The target is the PpiC domain of the periplasmic chaperone PpiD from Haemophilus ducreyi: KGETHLAHIQLANEEKAKQVAEALKQGTDFAMLANDTSTDSLSAQQGGDLGWTKAGIFPEIFEQTANALAINEVSEPVKVDNNYHIIKVLD

The starting binder is a nanobody (VHH) of 123 residues: QVQLQESGGGLVQAGSSLRLACAATGSILSIYFVGWYRQAPGKQRGMVAIITPKGRIDYADSVKGRFTISRDNAKNTVYLQMNSLKPEDTATYYCHAFRIGDEDEDEDDGDYWGQGTQVTVSS

Modelled complex:
């Protein structure tokens, strides 16, 4: 309660984020893409898994995007600071 | 610019095997996500198999255990071995190569598709 199990793929620019989003829509596994492409090196090694997190840890835009997702739903790319994120709710 | 050429399609009986090949010019495929995708008339194109630059492989559930993707770097070619073919596998099969994970802005914008090779499986 008060925690959300999230994953993300962090990408350096919008074009790469659109390419990853398209690959996801065509059936490529989220964790595999995170392992190979995410610039967040710690979570990339874990398939993008950020673990169970409390509200308020992430920038507002990230959290707003995550809060709008159903379990197993994957977001469109969103700009957060100088990076782009694709966010998934795992539980 | 990368150019992809598929080959190996054809008309076969159910239970048969085919081997598709995707040969590339213009760049080395091993630095790309390379996949086989298929599209039947009136349906969305869907992933069949993909191999990543790091060598990870994934398959659509409908083909697991029957299809095998592989890469031959010396020939700059990615293969799809398709065993135990079913009429449901009938589709145009496309090779797709794209590149992600470049840290700099001088990324290759390349998202490259071949022209497709037809696979038809009759009962």
């Amino acid at each position: 309660k008060g925690e959300t199990h999230l994953a993300h793929i962090q990408l350096a620019n919008e074009e790469k984020a659109k390419q990853v989003a398209e690959a996801l829509k065509q059936g490529t596994d989220f964790a595999m893409l995170a392992n190979d492409t995410s610039t967040d090196s710690l979570s990339a090694q874990q398939g993008g898994d950020l673990g169970w997190t409390k509200a308020g840890i992430f920038p507002e835009i990230f959290e707003q995007t995550a809060n709008a997702l159903a379990i197993n739903e994957v977001s469109e790319p969103v700009k957060v600071d100088n990076n782009y994120h694709i966010i998934k709710v795992l539980d | 610019q990368v150019q992809l050429q598929e080959s190996g399609g054809g008309l076969v009986q159910a239970g048969s095997s085919l081997r598709l090949a995707c040969a590339a010019t213009g760049s080395i495929l091993s630095i790309y996500f390379v996949g086989w995708y298929r599209q039947a008339p009136g349906k969305q194109r869907g992933m069949v198999a993909i191999i990543t630059p790091k060598g990870r492989i994934d398959y659509a559930d409908s083909v697991k255990g029957r299809f095998t993707i592989s890469r031959d770097n010396a020939k700059n070619t990615v293969y799809l071995q398709m065993n135990s073919l079913k009429p449901e596998d009938t589709a145009t099969y496309y090779c797709h190569a794209f590149r992600i994970g470049d840290e700099d802005e001088d990324e290759d914008d390349g998202d490259y598709w071949g022209q497709g090779t037809q696979v038809t499986v009759s009962s």

The site is mainly helical, centered on the target's stretches from E15 to Q26 and from M32 to T37, with the loop G27 to D29 between them. It mixes charged and polar residues with nonpolar ones such as V20, A23, M32 and L33. Residues are numbered sequentially along each chain, not by an antibody scheme. Every structure and outcome here is computed, and none is measured. The starting nanobody, which has no reliably modelled position on the target, serves as the current lead until a variant improves on it.

The first variant changes R to E at position 56, in the binder's CDR2, and predicted binding is essentially unchanged. Neither form settles into a dependable pose, so there are no contacts to compare. Reversing this charge is not enough to define an interface, and R56 stays.

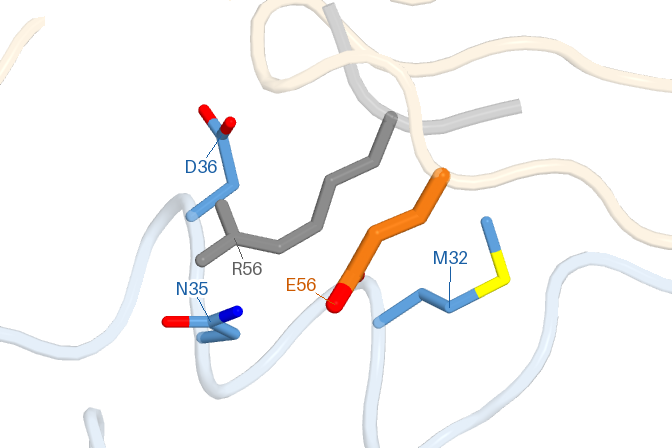
R to E at position 56 with target M32, N35 and D36; in the close-ups, the old side chain is gray, the new one orange and the target's residues blue. Throughout, dashed lines are the polar contacts of just the one model drawn; the text follows the consensus of the predictions, so the two can differ.

Changing G to Y at position 110, in CDR3, is predicted to improve binding. The nanobody now takes up a defined position, in which Y110 just brushes the target's Q19. So light a touch hardly explains the gain. Tyrosine is less flexible in its backbone than glycine and may help to order the loop. This variant becomes the current lead.

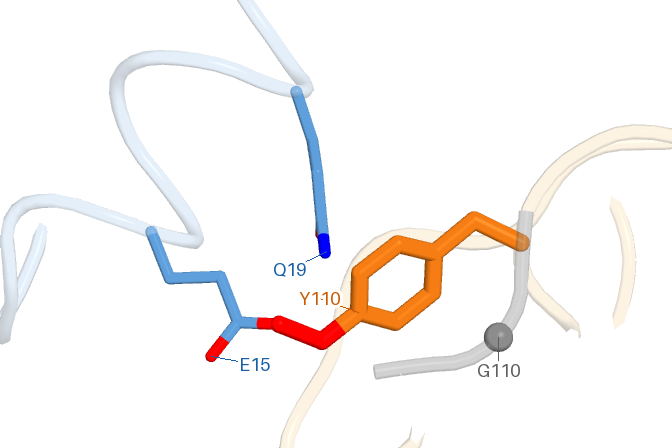
G to Y at position 110, with target E15 and Q19.

With D to Q at position 58, in CDR2, the nanobody is predicted to bind more tightly. D58 lies against the target's M32 but also near its D29, which carries the same negative charge. Neutral Q58 removes that repulsion, hydrogen-bonds to the backbone of target G27 and D29, and rests against T28, D29 and M32. The binder's I50 also gains contact with T28, and its R56 with M32. An amide probably suits this spot because it can bond to the exposed loop backbone without opposing the nearby acid. Q58 is carried forward.

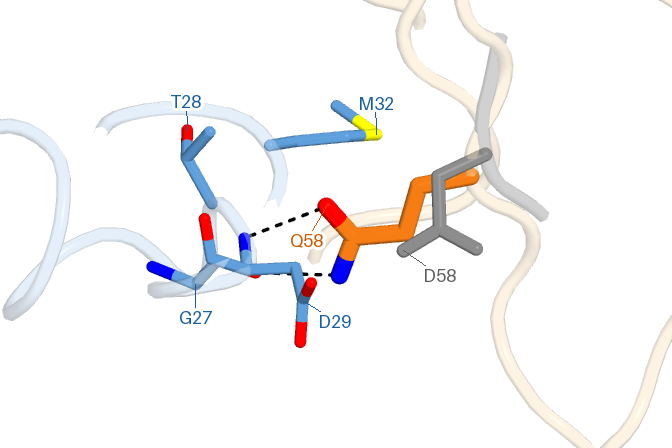
D to Q at position 58, with target G27, T28, D29 and M32.

Predicted binding is improved by T to S at position 52, in CDR2. Serine keeps threonine's hydrogen bond to target D36 and its contact with M32, though it no longer presses against D36. Elsewhere, the binder's F33 gains contact with M32 and its F98 with target T28 and L33, while R56 and Q58 draw away from M32. Removing a methyl group seems to let the aromatic rings settle onto the target's nonpolar surface. The serine variant is now the current lead.

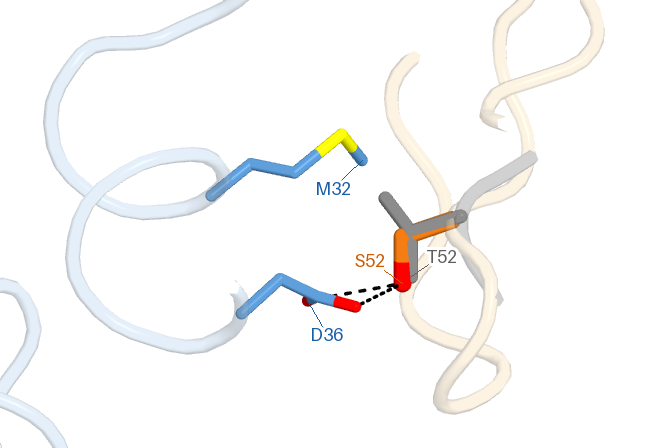
T to S at position 52, with target M32 and D36.

The next variant combines F to H at position 33 in CDR1, P to V at position 53 in CDR2 and G to L at position 101 in CDR3, and is predicted to bind more weakly. The binder's F33 covers target M32, L33, D36 and T37, whereas the more polar H33 keeps only D36, and the binder's I100 loses T37. Position 53 grazes D36 either way. L101 retains the backbone hydrogen bond to target Q19 and adds packing there, while Y110 gains a bond to the Q19 backbone and contact with target E22. The lost nonpolar cover plausibly outweighs these gains, but no change is tested alone. None is kept.

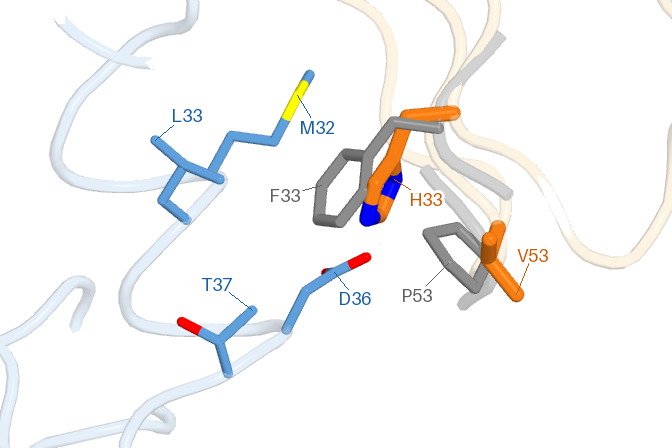
F to H at position 33 and P to V at position 53, with target M32, L33, D36 and T37.

S to N at position 52 is predicted to impair binding. Asparagine still hydrogen-bonds to target D36 but gives up M32. The binder's K54 loses its backbone bond to D36, F98 leaves target L33, and F33 exchanges T37 for T28. Threonine, serine and asparagine all bond to D36, and the smallest fares best, which suggests that extra bulk here displaces the neighbors. S52 remains.

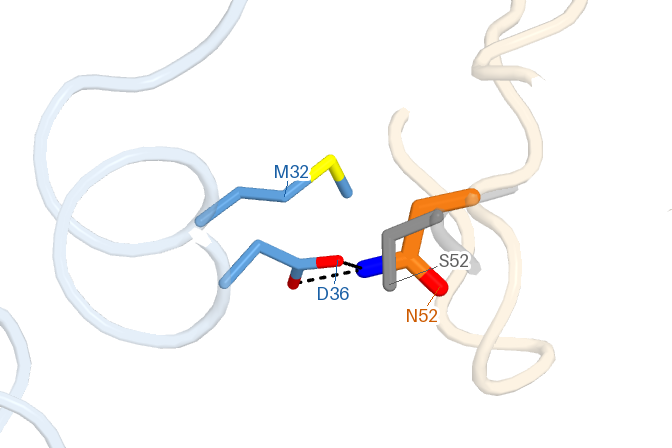
S to N at position 52, with target M32 and D36.

Changing R to S at position 56 leaves predicted binding about the same. In the current lead, arginine lies along target N35 and hydrogen-bonds to it; serine touches M32 instead. The N35 bond appears dispensable, or else the new contact offsets its loss. The current lead keeps R56.

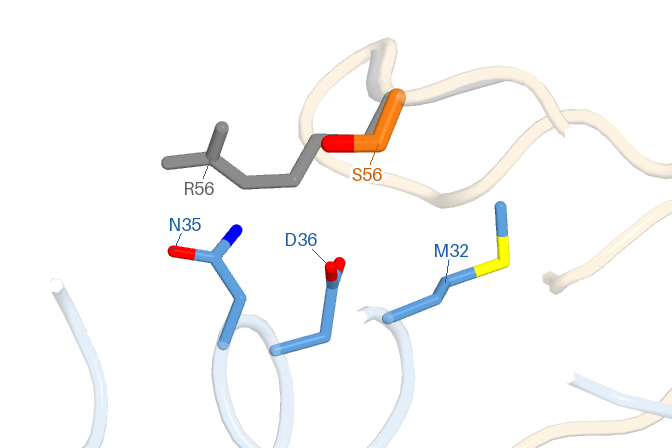
R to S at position 56, with target M32, N35 and D36.

For I to L at position 57, in CDR2, predicted binding is essentially unchanged. Both isomers only skim target M32, so moving the branch in the side chain probably alters little at the interface. The change is not adopted.

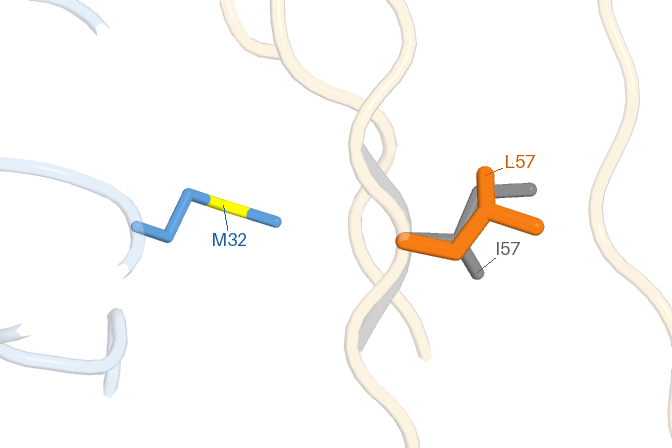
I to L at position 57, with target M32.

The variant with E to S at position 103, in CDR3, is predicted to bind about as tightly as the current lead. E103 has only a glancing contact with target E15, while S103 hydrogen-bonds to it through both backbone and side chain. The new bonds bring no clear benefit, perhaps because water serves these polar groups equally well. E103 stays.

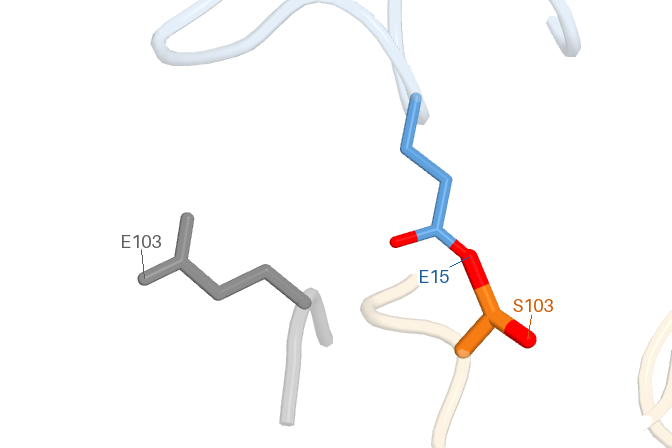
E to S at position 103, with target E15 and the old binder laid onto the new pose.

E to P at position 103 has little effect on predicted binding. Proline rests against target N13 and E15 in place of glutamate's faint touch. A rigid ring with no hydrogen-bond donor does as well as the acid, suggesting that the position asks for no particular chemistry. The current lead stands.

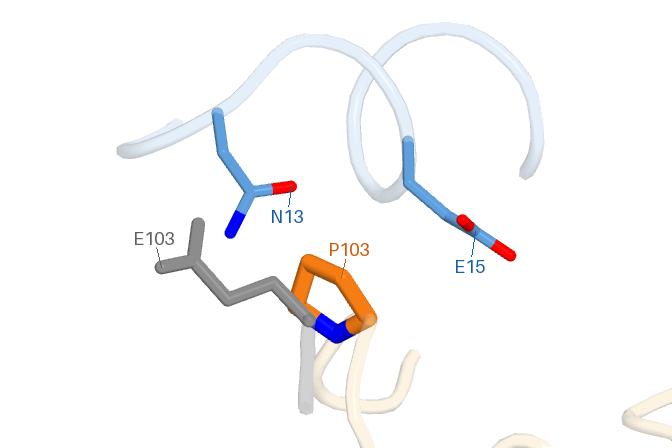
E to P at position 103, with target N13 and E15.

A variant joining I to P at position 50 in CDR2 with R to Y at position 99 and G to F at position 101 in CDR3 is predicted to bind much more weakly. It has no reliable pose at all. In the current lead, I50 sits against target T28 and M32, R99 grazes Q19, and the G101 backbone bonds to Q19. Proline could distort the strand beneath CDR2, and the new rings could crowd CDR3, but these effects cannot be separated. The changes are discarded.

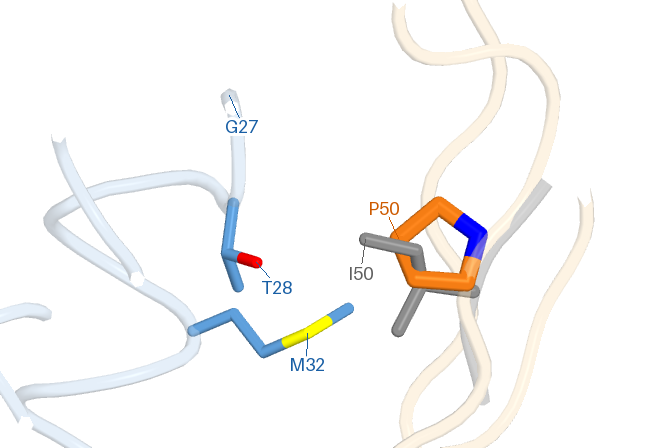
I to P at position 50, with target G27, T28 and M32.

With E to N at position 103, predicted binding is about the same. Asparagine, like glutamate, makes only marginal contact with target E15. Serine, proline and asparagine all remove the negative charge without clear effect, so it seems to matter little at this edge of the site. E103 is retained.

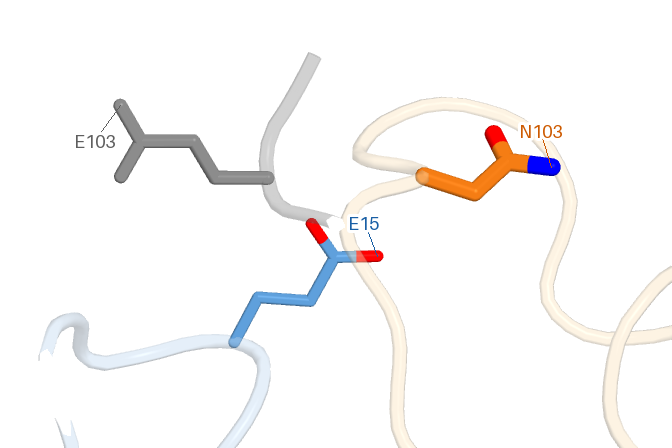
E to N at position 103, with target E15 and the old binder laid onto the new pose.

I to Y at position 50 is predicted to impair binding severely. Isoleucine meets both T28 and M32 of the target, but tyrosine reaches only M32. The likely reason is shape: a compact aliphatic group fits beside the target's loop where a long, flat ring does not. I50 stays.

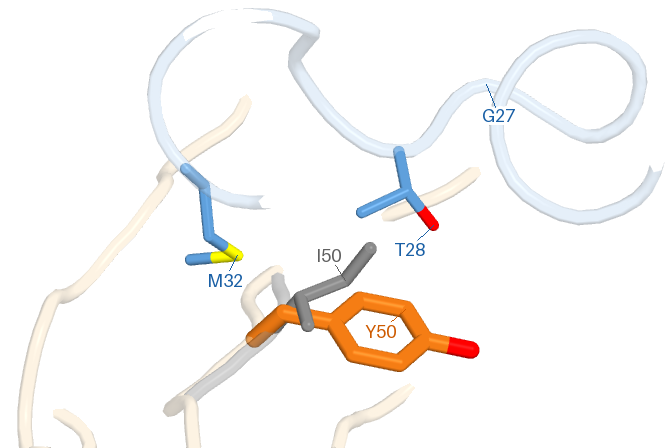
I to Y at position 50, with target G27, T28 and M32.

Predicted binding is greatly reduced when three CDR3 changes come together: F to V at position 98, D to V at position 102 and D to N at position 111. F98 spans target A23, T28 and L33, and the shorter valine holds none of them steadily. V102 cannot form the salt bridge that D102 makes with target K16, and the binder's I100 loses K16 too. Position 111 merely shifts a slight touch from target Q26 to E22. New contacts from binder F33 to T28 and from R56 to M32 do not compensate. The missing ring and salt bridge are the probable causes, in unknown shares, and the variant is dropped.

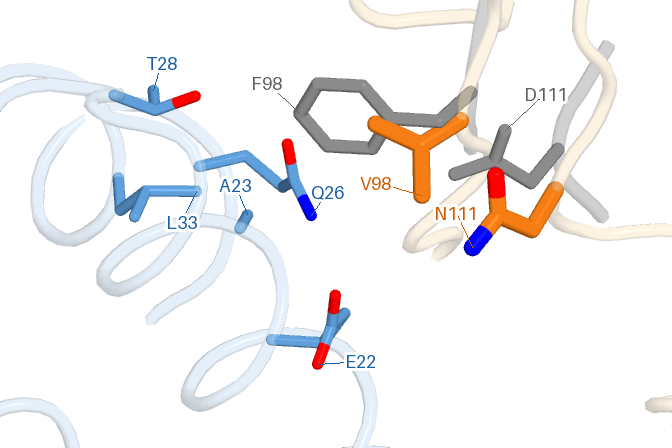
F to V at position 98 and D to N at position 111, with target E22, A23, Q26, T28 and L33.

With I to T at position 100, in CDR3, the nanobody is predicted to bind more weakly. I100 nestles among target K16, Q19, V20 and T37, whereas threonine only grazes them, and the binder's F98 slips from T28. This hollow, lined by valine and the carbon portions of polar residues, appears to need the larger, fully nonpolar side chain. The current lead keeps I100.

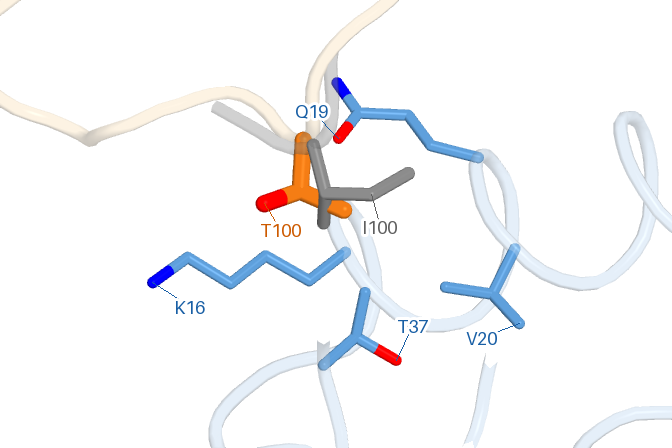
I to T at position 100, with target K16, Q19, V20 and T37.

Changing F to K at position 33 sharply reduces predicted binding. Lysine leaves the target's M32, L33, D36 and T37 to touch and hydrogen-bond to T28, forming no salt bridge with D36. The binder's S52 and K54 lose their bonds to D36, K54 also loses its packing there, and F98 picks up Q19. As the histidine variant also suggests, the phenyl ring probably both covers nonpolar surface and positions CDR2. F33 is kept.

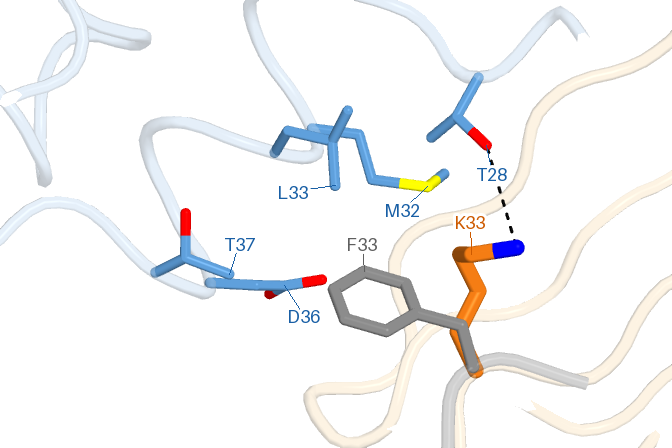
F to K at position 33, with target T28, M32, L33, D36 and T37.

Combining I to S at position 28 in CDR1, I to L at position 57 and D to N at position 111 is predicted to improve binding. The contacts do not explain why. Binder position 28 has no stable contact in either form, position 57 still skims target M32, N111 loses the slight touch of D111 on Q26, and F98 loses target T28. L57 alone makes no clear difference, which points toward the other changes or the combination without isolating a cause. All three are carried forward.

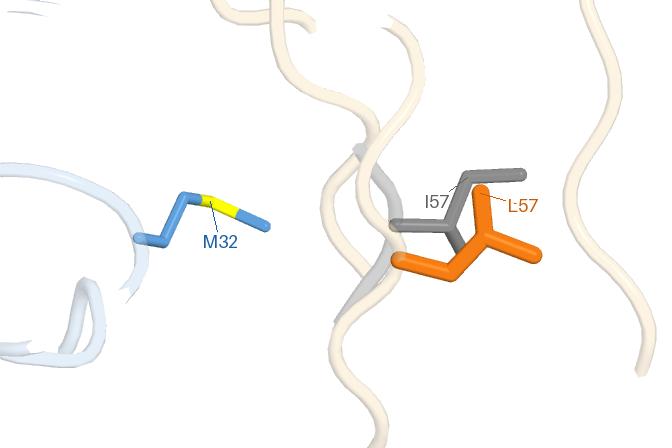
I to L at position 57, with target M32.

This variant is the best overall. It differs from the start by S28, S52, L57, Q58, Y110 and N111, has a confidently modelled interface, and is predicted to bind far more tightly.

Its sequence is: QVQLQESGGGLVQAGSSLRLACAATGSSLSIYFVGWYRQAPGKQRGMVAIISPKGRLQYADSVKGRFTISRDNAKNTVYLQMNSLKPEDTATYYCHAFRIGDEDEDEDDYNYWGQGTQVTVSS

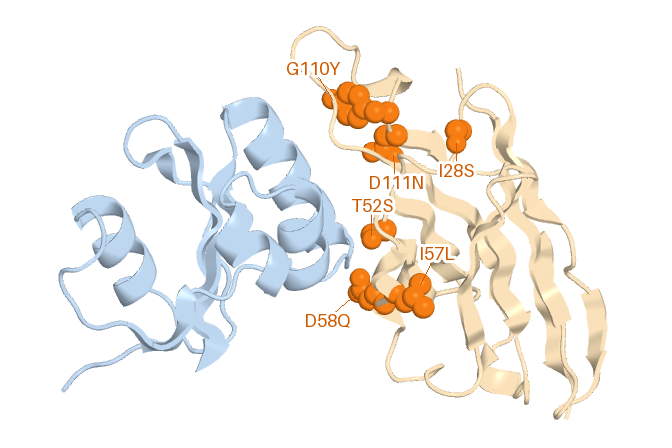
The whole final complex, with the target pale blue, the binder pale orange and the side chains that differ from the start as orange spheres.

Against this target, the predictions favor a nonpolar center on the binder: phenylalanine at position 33 over target M32, L33, D36 and T37, isoleucine at 50 against T28 and M32, and isoleucine at 100 among K16, Q19, V20 and T37. F98, against target A23 and L33, probably belongs to this center too, though it is never changed alone.

Around that center they favor a small hydroxyl at 52 for target D36, a neutral amide at 58 for the backbone of G27 and D29, and tyrosine over glycine at 110, beside Q19. The modelled interface also includes hydrogen bonds from binder K54 to target N35 and D36, a backbone bond from G101 to Q19, and a salt bridge from D102 to K16, none tested in isolation. Positions 56, 57 and 103 tolerate the substitutions tried, and added contacts there bring no clear gain. The predictions argue against an acid facing target D29, extra bulk at 50 or 52, and polar or charged replacements at 33 or 100.